# Designing a minibinder for a Vibrio NIPSNAP domain-containing protein

The target is a NIPSNAP domain-containing protein from Vibrio.

Target sequence: MIELREYKLFEGEKENWLKFMEEVVLPHQIKCGMKILFQSIYEDESKNVWFVWARQYDSEEHKIKANEATYNEWWISEVRPKVFTMIDKDAVRVRWLEELG

Starting binder sequence: GKIKLPDDSDSKESRYYEVEYAGVTIIRDGKKITIIEGDKVLFFFDVKDLREVLKDVWRAKAKRIDEDGKEVDVILYIAFNEEEGPVYINYMN

Backbone model:
């Protein structure tokens, strides 16, 4: 089960966001048991920069446990506000994909 | 068995250790770290390319051996819980 996530980055925030992913988001989520498949960038026809990444879950139990560990008090109070200074909260897209092997 | 990865890339002394967790073995031989599953080398990197990015989480610029036996550059994250949690290993191209 693959969770595809797409974030529209605010103008000028690409480098800040990529550093924040490297030093905060990925280390925390991986320590919480998330499996990260990839991360990537693309630019749309309006020159907006989008960050696209995917998380993989082996089971419903894995998904529940990894999400509960990831979205703790520190994340909600300290990390999430910073995320929304770099990405547009209202443009977040999440899609669930079936893995074909 | 708790695992502590080296964080001092300036050490001139050879330090050898071998630890097993999450179905893999982590071996340090001098400045080289190798991650093995059974007899298969999964990843290897130099300690100078390794840094702790969060408590108990390490990031390395590493090489992966692919299914054709070729070296591929990857970003490797290694996380462990000193309080007895399982270790997580994640790589991306």
């Amino acid at each position: 089960m693959i969770e595809l996530r797409e974030y529209k980055l605010f103008e000028g925030e690409k480098e800040n966001w990529l550093k924040f992913m490297e030093e905060v988001v990925l280390p925390h989520q991986i320590k919480c048991g998330m499996k990260i498949l990839f991360q990537s960038i693309y630019e749309d026809e309006s020159k907006n920069v989008w960050f696209v990444w995917a998380r993989q879950y082996d089971s419903e139990e894995h998904k529940i446990k990894a999400n509960e560990a990831t979205y703790n008090e520190w994340w909600i109070s300290e990390v999430r506000p910073k995320v929304f200074t770099m990405i547009d909260k209202d443009a977040v897209r999440v899609r669930w994909l079936e893995e074909l092997g | 068995g708790k695992i502590k990865l080296p964080d001092d890339s300036d050490s001139k002394e050879s330090r050898y250790y071998e630890v097993e967790y999450a179905g893999v073995t982590i071996i340090r031989d001098g400045k080289k770290i190798t991650i093995i599953e059974g007899d298969k080398v999964l990843f290897f990197f130099d300690v100078k390319d390794l840094r702790e990015v969060l408590k108990d989480v390490w990031r390395a610029k590493a090489k992966r051996i692919d299914e054709d036996g070729k070296e591929v550059d990857v970003i490797l994250y290694i996380a462990f819980n000193e309080e007895e949690g399982p270790v997580y290993i994640n790589y991306m191209n």

Every structure and effect described here is a computed prediction, unconfirmed by experiment.

## Mutant 1

The starting binder is the first template. Is swapping its Arg59 to Ala, Ala79 to Lys and Tyr88 to Glu harmful or helpful?

Very harmful, by prediction, and the mutant has no reliable placement on the target. In the template, Arg59 on strand 6 forms a salt bridge with target Glu22, Ala79 on strand 7 rests against target Ile30 and Lys31, and Tyr88 on strand 8 covers target Lys31 and Gly33. The swaps remove a charge partner, put a long cation where a methyl group fits and take away an aromatic surface. Any of these could contribute to the loss.

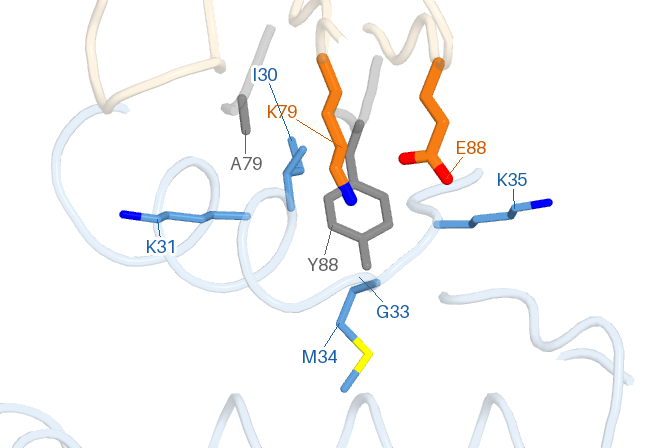
Ala79 to Lys and Tyr88 to Glu, with old side chains in gray, new ones in orange, and target Ile30, Lys31, Gly33, Met34 and Lys35 in blue. Dashes in these pictures mark polar contacts in a single prediction; the discussion ignores those that don't recur across predictions.

## Mutant 2

Would Asp49 to Asn strengthen the binder's grip on the target?

No, predicted binding stays roughly where it was. This loop position has no lasting contact with the target as either acid or amide, so its charge alone seems to matter little. The template is unchanged.

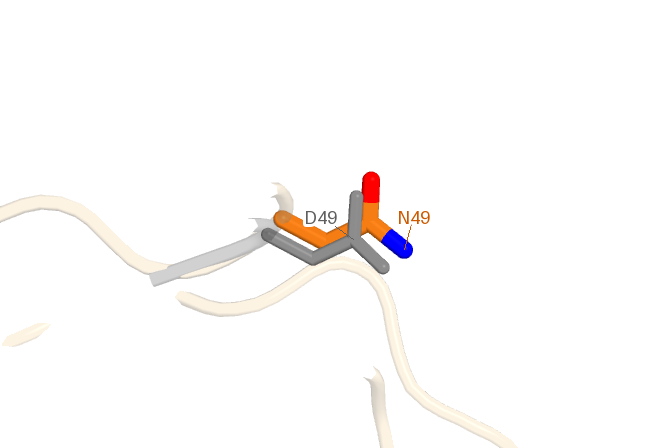
Asp49 to Asn, with no target residue close enough to draw.

## Mutant 3

Does the Val53 to Trp mutant bind the target more tightly than the template?

No; modelled binding is far weaker. Val53, on strand 5, sits against Pro27 in a target helix. With tryptophan there, no dependable bound arrangement emerges. Both side chains are hydrophobic, so the likely problem is an indole too large for a spot that suits valine.

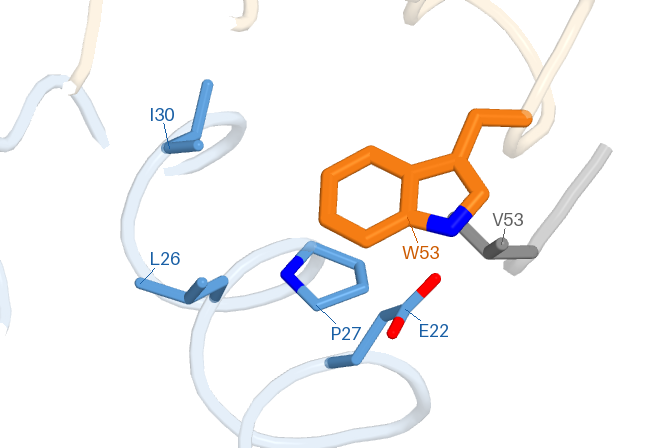
Val53 to Trp, beside target Glu22, Leu26, Pro27 and Ile30.

## Mutant 4

Can you say whether Arg59 to Lys hurts or helps binding?

It hurts, according to the prediction. Like arginine, lysine lies against target Glu22 and forms a salt bridge with it, so the contacts alone do not explain the drop. Arginine's broad guanidinium group may engage the carboxylate better than lysine's single amine can.

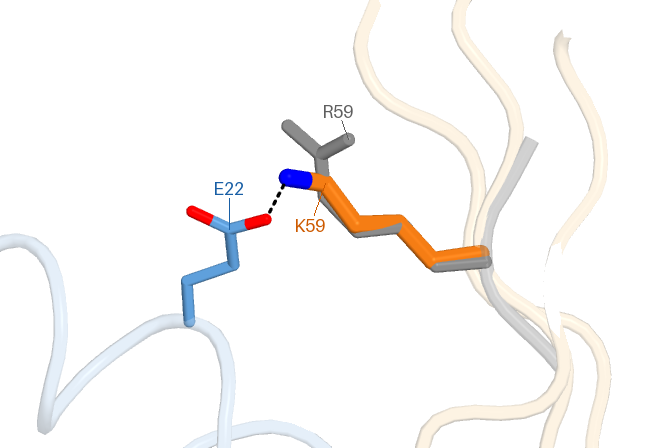
Arg59 to Lys, beside target Glu22.

## Mutant 5

Is the combination of Asp56 to Tyr, Tyr77 to Phe and Met92 to Ile harmful or helpful?

Severely harmful, the computation suggests, and the binder's position becomes uncertain. In the template, loop residue Asp56 pairs with target Lys31. Tyr77, on strand 7, lies over target Leu26, Pro27 and Ile30 and hydrogen-bonds to the backbone of target Glu22. Met92, on strand 8, meets target Ile36, Phe38 and Gln39. The mutant gives up a negative charge, the hydroxyl at 77 and a flexible chain at 92, and their separate costs are unknown.

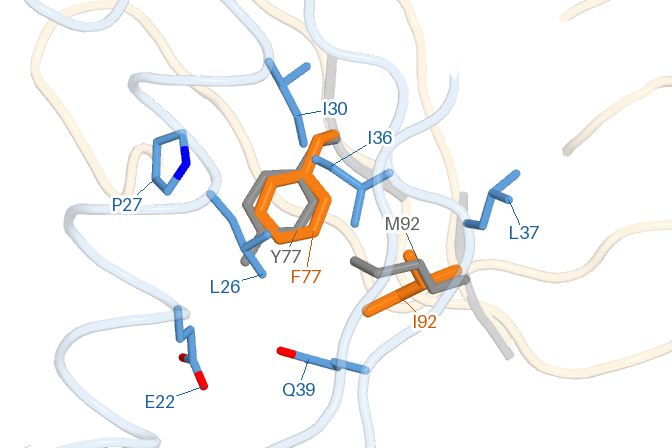
Tyr77 to Phe and Met92 to Ile, laid onto the template's pose, with target Glu22, Leu26, Pro27, Ile30, Ile36, Leu37 and Gln39.

## Mutant 6

Would Phe45 to Leu, Ala60 to Phe and Asn90 to Gln strengthen the grip?

No, they greatly weaken the predicted grip, leaving no trustworthy complex. Asn90, on strand 8, nestles against target Ile30 and Ile36 and hydrogen-bonds to the latter's backbone. Glutamine carries the same amide one carbon farther out, which may spoil that geometry. Positions 45 and 60, on strands 4 and 6, make no consistent target contact in the template, but swaps there could disturb the binder's fold.

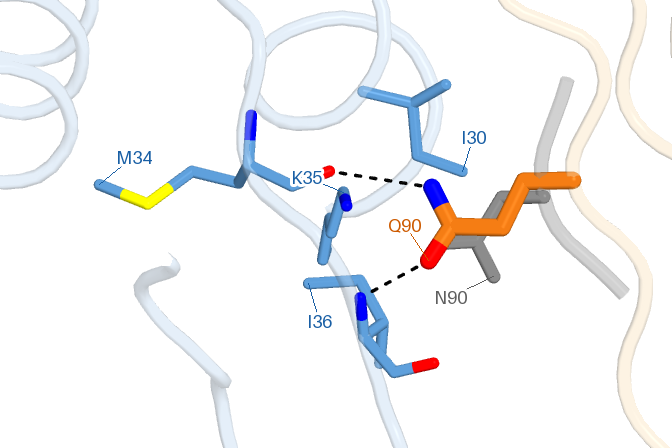
Asn90 to Gln, beside target Ile30, Met34, Lys35 and Ile36.

## Mutant 7

With Arg15 to Lys, Asp49 to Asn and Ile65 to Lys, does the binder hold the target more tightly than the template does?

Yes, it is predicted to bind more tightly, and it becomes the template. Loop positions 15 and 49 and strand 6 position 65 have no regular target contact before or after. Elsewhere, binder Arg51 on strand 5, already paired with target Glu22, gains a salt bridge to target Glu23. A more positive binder may suit this acidic patch. Asp49 to Asn has little effect alone, so the gain presumably involves at least one of the other swaps.

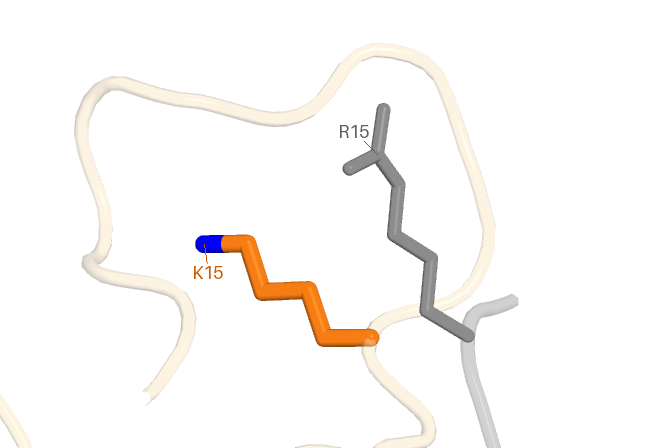
Arg15 to Lys, with the earlier binder laid onto the mutant's pose and no target residue near enough to draw.

## Mutant 8

Does Pro86 to Lys hurt or help binding?

It helps predicted binding, and the swap joins the template. Neither residue at this strand 8 position keeps in touch with the target, so contacts offer no explanation. Proline lacks a backbone NH and often fits poorly in strands, and replacing it may settle the strand that carries binder Tyr88, Asn90 and Met92.

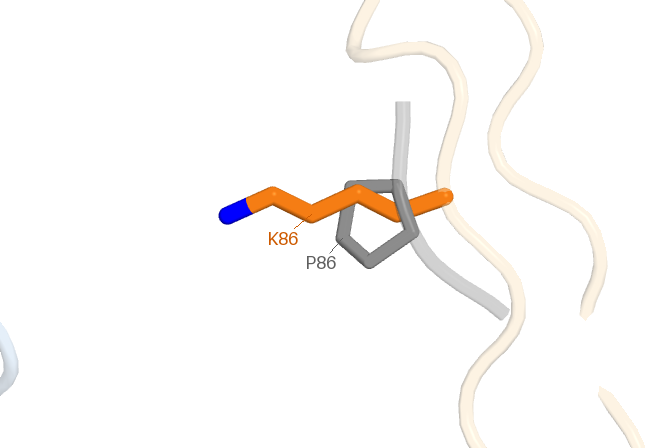
Pro86 to Lys, with no target residue within drawing range.

## Mutant 9

Is Asp73 to Ser harmful or helpful?

Neither, apparently: computed binding is about the same, and the template keeps its aspartate. This strand 7 position does not steadily engage the target in either form. As with mutant 2, simply removing a negative charge outside the contact surface seems insufficient for a gain.

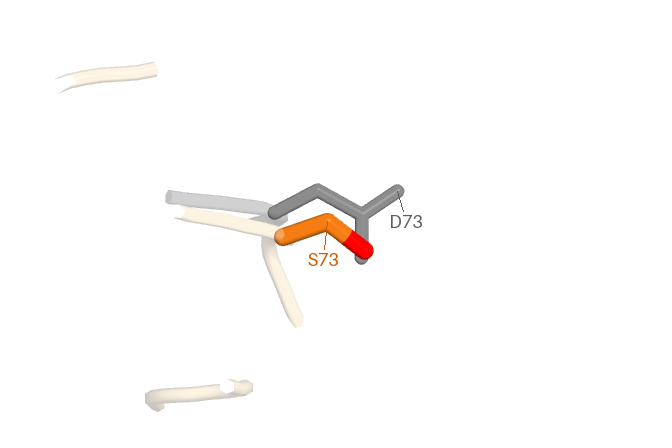
Asp73 to Ser, with no target residue near enough to show.

## Mutant 10

Would Val57 to Trp strengthen the binder's hold?

No, the modelled hold is much weaker. Val57, on strand 6, fits against target Pro27 and Lys31. Tryptophan instead reaches target Leu26, Pro27 and Ile30 and hydrogen-bonds to the backbone of target Glu22.

Its neighbours change partners too. Binder Val53 and Leu54 leave target Pro27 and pick up target Glu22 and Glu23, respectively. Binder Tyr77 gains a hydrogen bond to target Glu22, while binder Arg51 loses its bridge to target Glu23. The large ring appears to win its contacts by displacing a better overall fit.

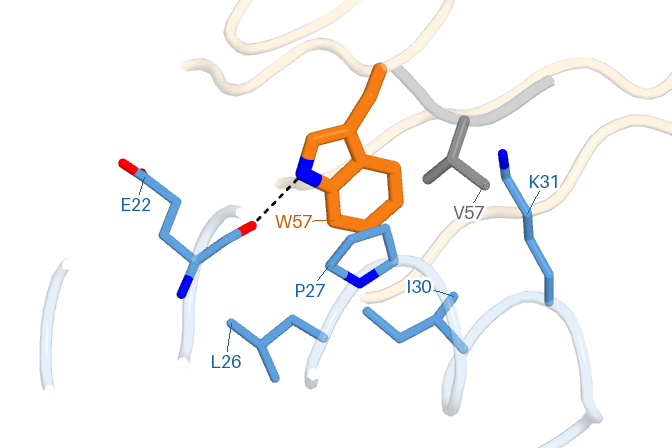
Val57 to Trp, beside target Glu22, Leu26, Pro27, Ile30 and Lys31.

## Mutant 11

Does a mutant carrying Asp56 to Pro, Tyr77 to Arg and Asn90 to Met bind more tightly than the template?

No; binding is expected to be far weaker, and how the two proteins would meet is unclear. Proline cannot reproduce Asp56's salt bridge to target Lys31. Arginine brings a charge where Tyr77 covers the target's nonpolar Leu26, Pro27 and Ile30. Methionine lacks the amide that suits Asn90 to the backbone of target Ile36. Each mismatch is a plausible cause, but none is isolated.

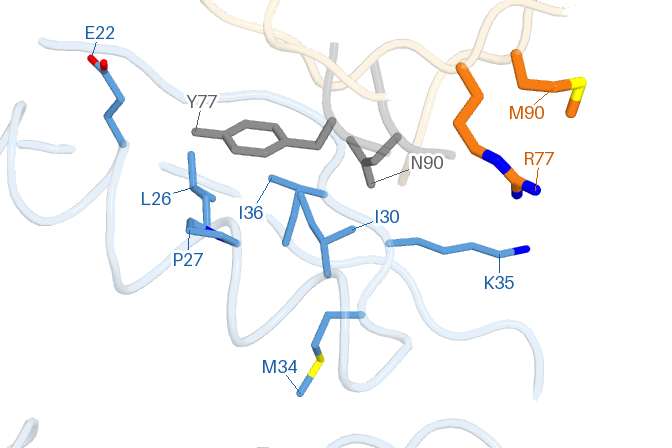
Tyr77 to Arg and Asn90 to Met, laid onto the template's pose, with target Glu22, Leu26, Pro27, Ile30, Met34, Lys35 and Ile36.

## Mutant 12

Can you say whether Asp56 to Glu, Val57 to Met and Asn90 to Val together hurt or help?

They hurt badly in the prediction, which yields no convincing bound structure. Glutamate keeps the charge that pairs with target Lys31, and methionine stays nonpolar at the position facing target Pro27, but both are longer than the residues they replace. Valine's side chain cannot hydrogen-bond to the backbone of target Ile36. Altered reach, lost bonding or both may be responsible.

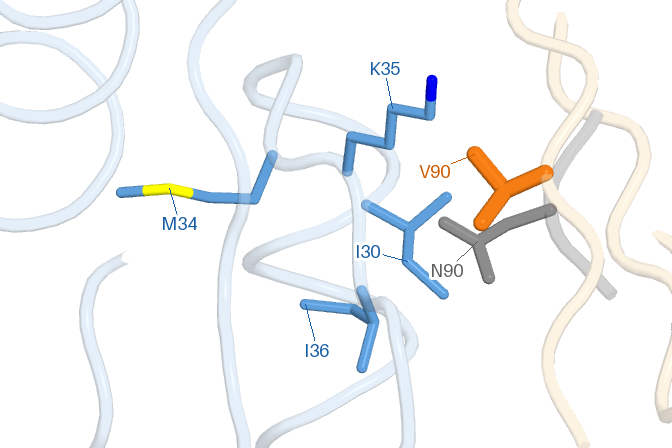
Asn90 to Val, beside target Ile30, Met34, Lys35 and Ile36.

## Mutant 13

Are Gly1 to Ser, Tyr16 to Asn and Phe43 to Tyr harmful or helpful as a set?

Helpful, by prediction, and all three enter the template. They lie at the binder's N terminus, on strand 1 and on strand 4, and none has a persistent target contact before or after. An effect on the binder's own structure is possible, but the contacts neither explain the gain nor single out a swap.

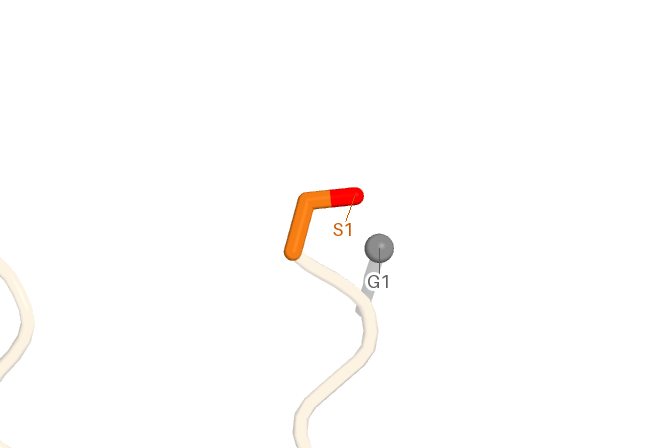
Gly1 to Ser, with no target residue close enough to appear.

## Mutant 14

Would Lys55 to Val, Arg59 to Gly and Asn81 to Thr strengthen the grip?

No, they weaken the computed grip. Loop position 55 keeps its hydrogen bond to target Lys31, since that bond uses the binder's backbone. Gly59, however, loses both the packing and the salt bridge with target Glu22. On strand 7, the template's Asn81 hydrogen-bonds to the backbone of target Lys31, which threonine only grazes. Binder Arg51 also loses its bridges to target Glu22 and Glu23, and binder Ala79 parts from target Ile30. Losing the charge pairs at the acidic patch probably contributes to the decline.

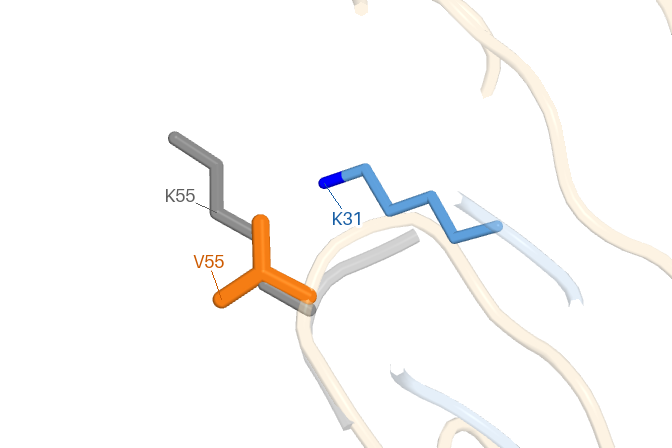
Lys55 to Val, beside target Lys31.

## Mutant 15

With Leu54 to Trp, Asn81 to Ala and Met92 to Asn, is binding tighter than the template's?

No; predicted binding is much weaker. Leu54, on strand 5, rests on target Pro27 and His28, whereas tryptophan keeps Pro27 but trades His28 for target Val24 and Trp74. Ala81 merely brushes target Lys31, without the hydrogen bond. Met92, which in this template touches target Leu26, Ile36 and Gln39, gives way to an asparagine that meets target Ile36 and Leu37 and hydrogen-bonds to Gln39. The new contacts seem a poor exchange, though no single swap can be blamed.

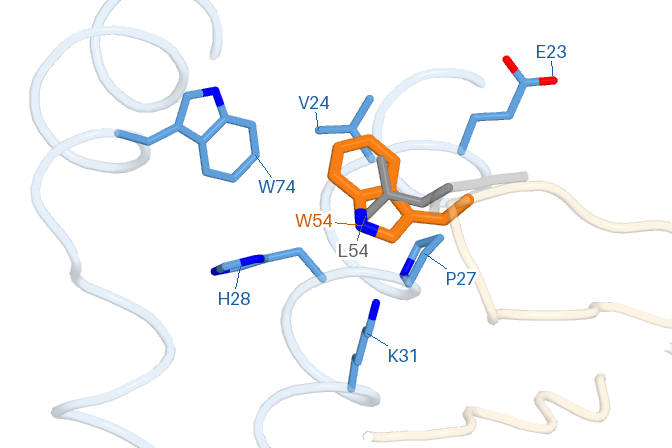
Leu54 to Trp, beside target Glu23, Val24, Pro27, His28, Lys31 and Trp74.

## Mutant 16

Do Val57 to Ile, Phe80 to Tyr and Asn90 to Trp hurt or help?

They hurt modelled binding greatly, and the binder cannot be placed with any assurance. Isoleucine adds one carbon at the position facing target Pro27 and Lys31, and tyrosine adds a hydroxyl to a strand 7 residue that only skims target Lys31. Tryptophan replaces the small amide beside target Ile30 and Ile36 with a bulky ring. That is the most drastic chemical change and a natural suspect, but the milder swaps may also matter.

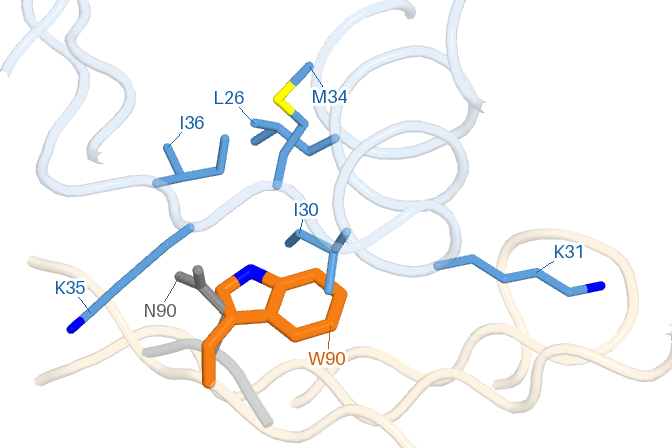
Asn90 to Trp, laid onto the template's pose, with target Leu26, Ile30, Lys31, Met34, Lys35 and Ile36.

## Mutant 17

Is swapping Val53 to Asn, Leu54 to His and Val57 to Glu harmful or helpful?

Very harmful, the prediction indicates. Three nonpolar side chains around target Pro27 become polar. Asn53 leaves it to hydrogen-bond with target Glu22, His54 touches target Glu23 and Pro27 but no longer His28, and Glu57 keeps target Pro27 while losing Lys31.

Binder Arg51 loses both salt bridges, and binder Lys55 loses its backbone bond to target Lys31. New contacts from binder Tyr77, Asn81 and Met92 to target Glu22, Lys31 and Leu37, respectively, do not compensate. Covering a proline ring probably offers polar groups little in return for the water they shed.

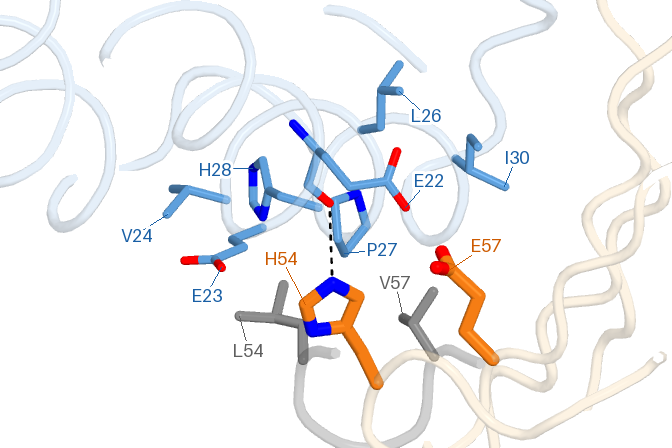
Leu54 to His and Val57 to Glu, beside target Glu22, Glu23, Val24, Leu26, Pro27, His28 and Ile30.

## What the predictions favor

The best design is mutant 13, predicted to bind far better than the start. It carries Gly1 to Ser, Arg15 to Lys, Tyr16 to Asn, Phe43 to Tyr, Asp49 to Asn, Ile65 to Lys and Pro86 to Lys.

Final binder sequence: SKIKLPDDSDSKESKNYEVEYAGVTIIRDGKKITIIEGDKVLYFFDVKNLREVLKDVWRAKAKRKDEDGKEVDVILYIAFNEEEGKVYINYMN

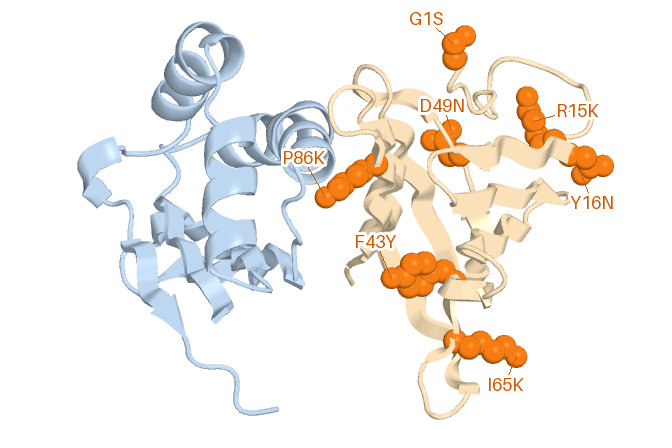
The final complex, with the target in pale blue, the binder in pale orange and side chains that differ from the start as orange spheres.

Its confidently predicted interface lays the binder's strands against the target's helical stretch from Glu22 to Lys31 and extends to target Ile36 and Gln39. Around target Pro27 and Ile30, the predictions favor modest nonpolar side chains, as in binder Val53, Leu54, Val57 and Ala79, alongside the rings of Tyr77 and Tyr88. The binder's flexible Met92 continues this packing toward target Ile36.

They also favor matched polar partners: binder Arg51 for target Glu22 and Glu23, arginine rather than lysine at binder position 59 for target Glu22, and binder Asp56 for target Lys31. The binder's backbone at 55 bonds to that same lysine, while its short amides Asn81 and Asn90 bond to the target's backbone. Only the preferences at 53, 57 and 59 rest on single swaps; the others are inferred from contacts and combined swaps.

The predictions argue against tryptophan at 53 or 57, a polar rim around target Pro27, and combinations that sacrifice the salt bridges or backbone hydrogen bonds. Every mutant that alters a contact residue fares worse, so they favor preserving this binding face and seeking gains outside it, as with the replacement of the binder's strand proline at 86.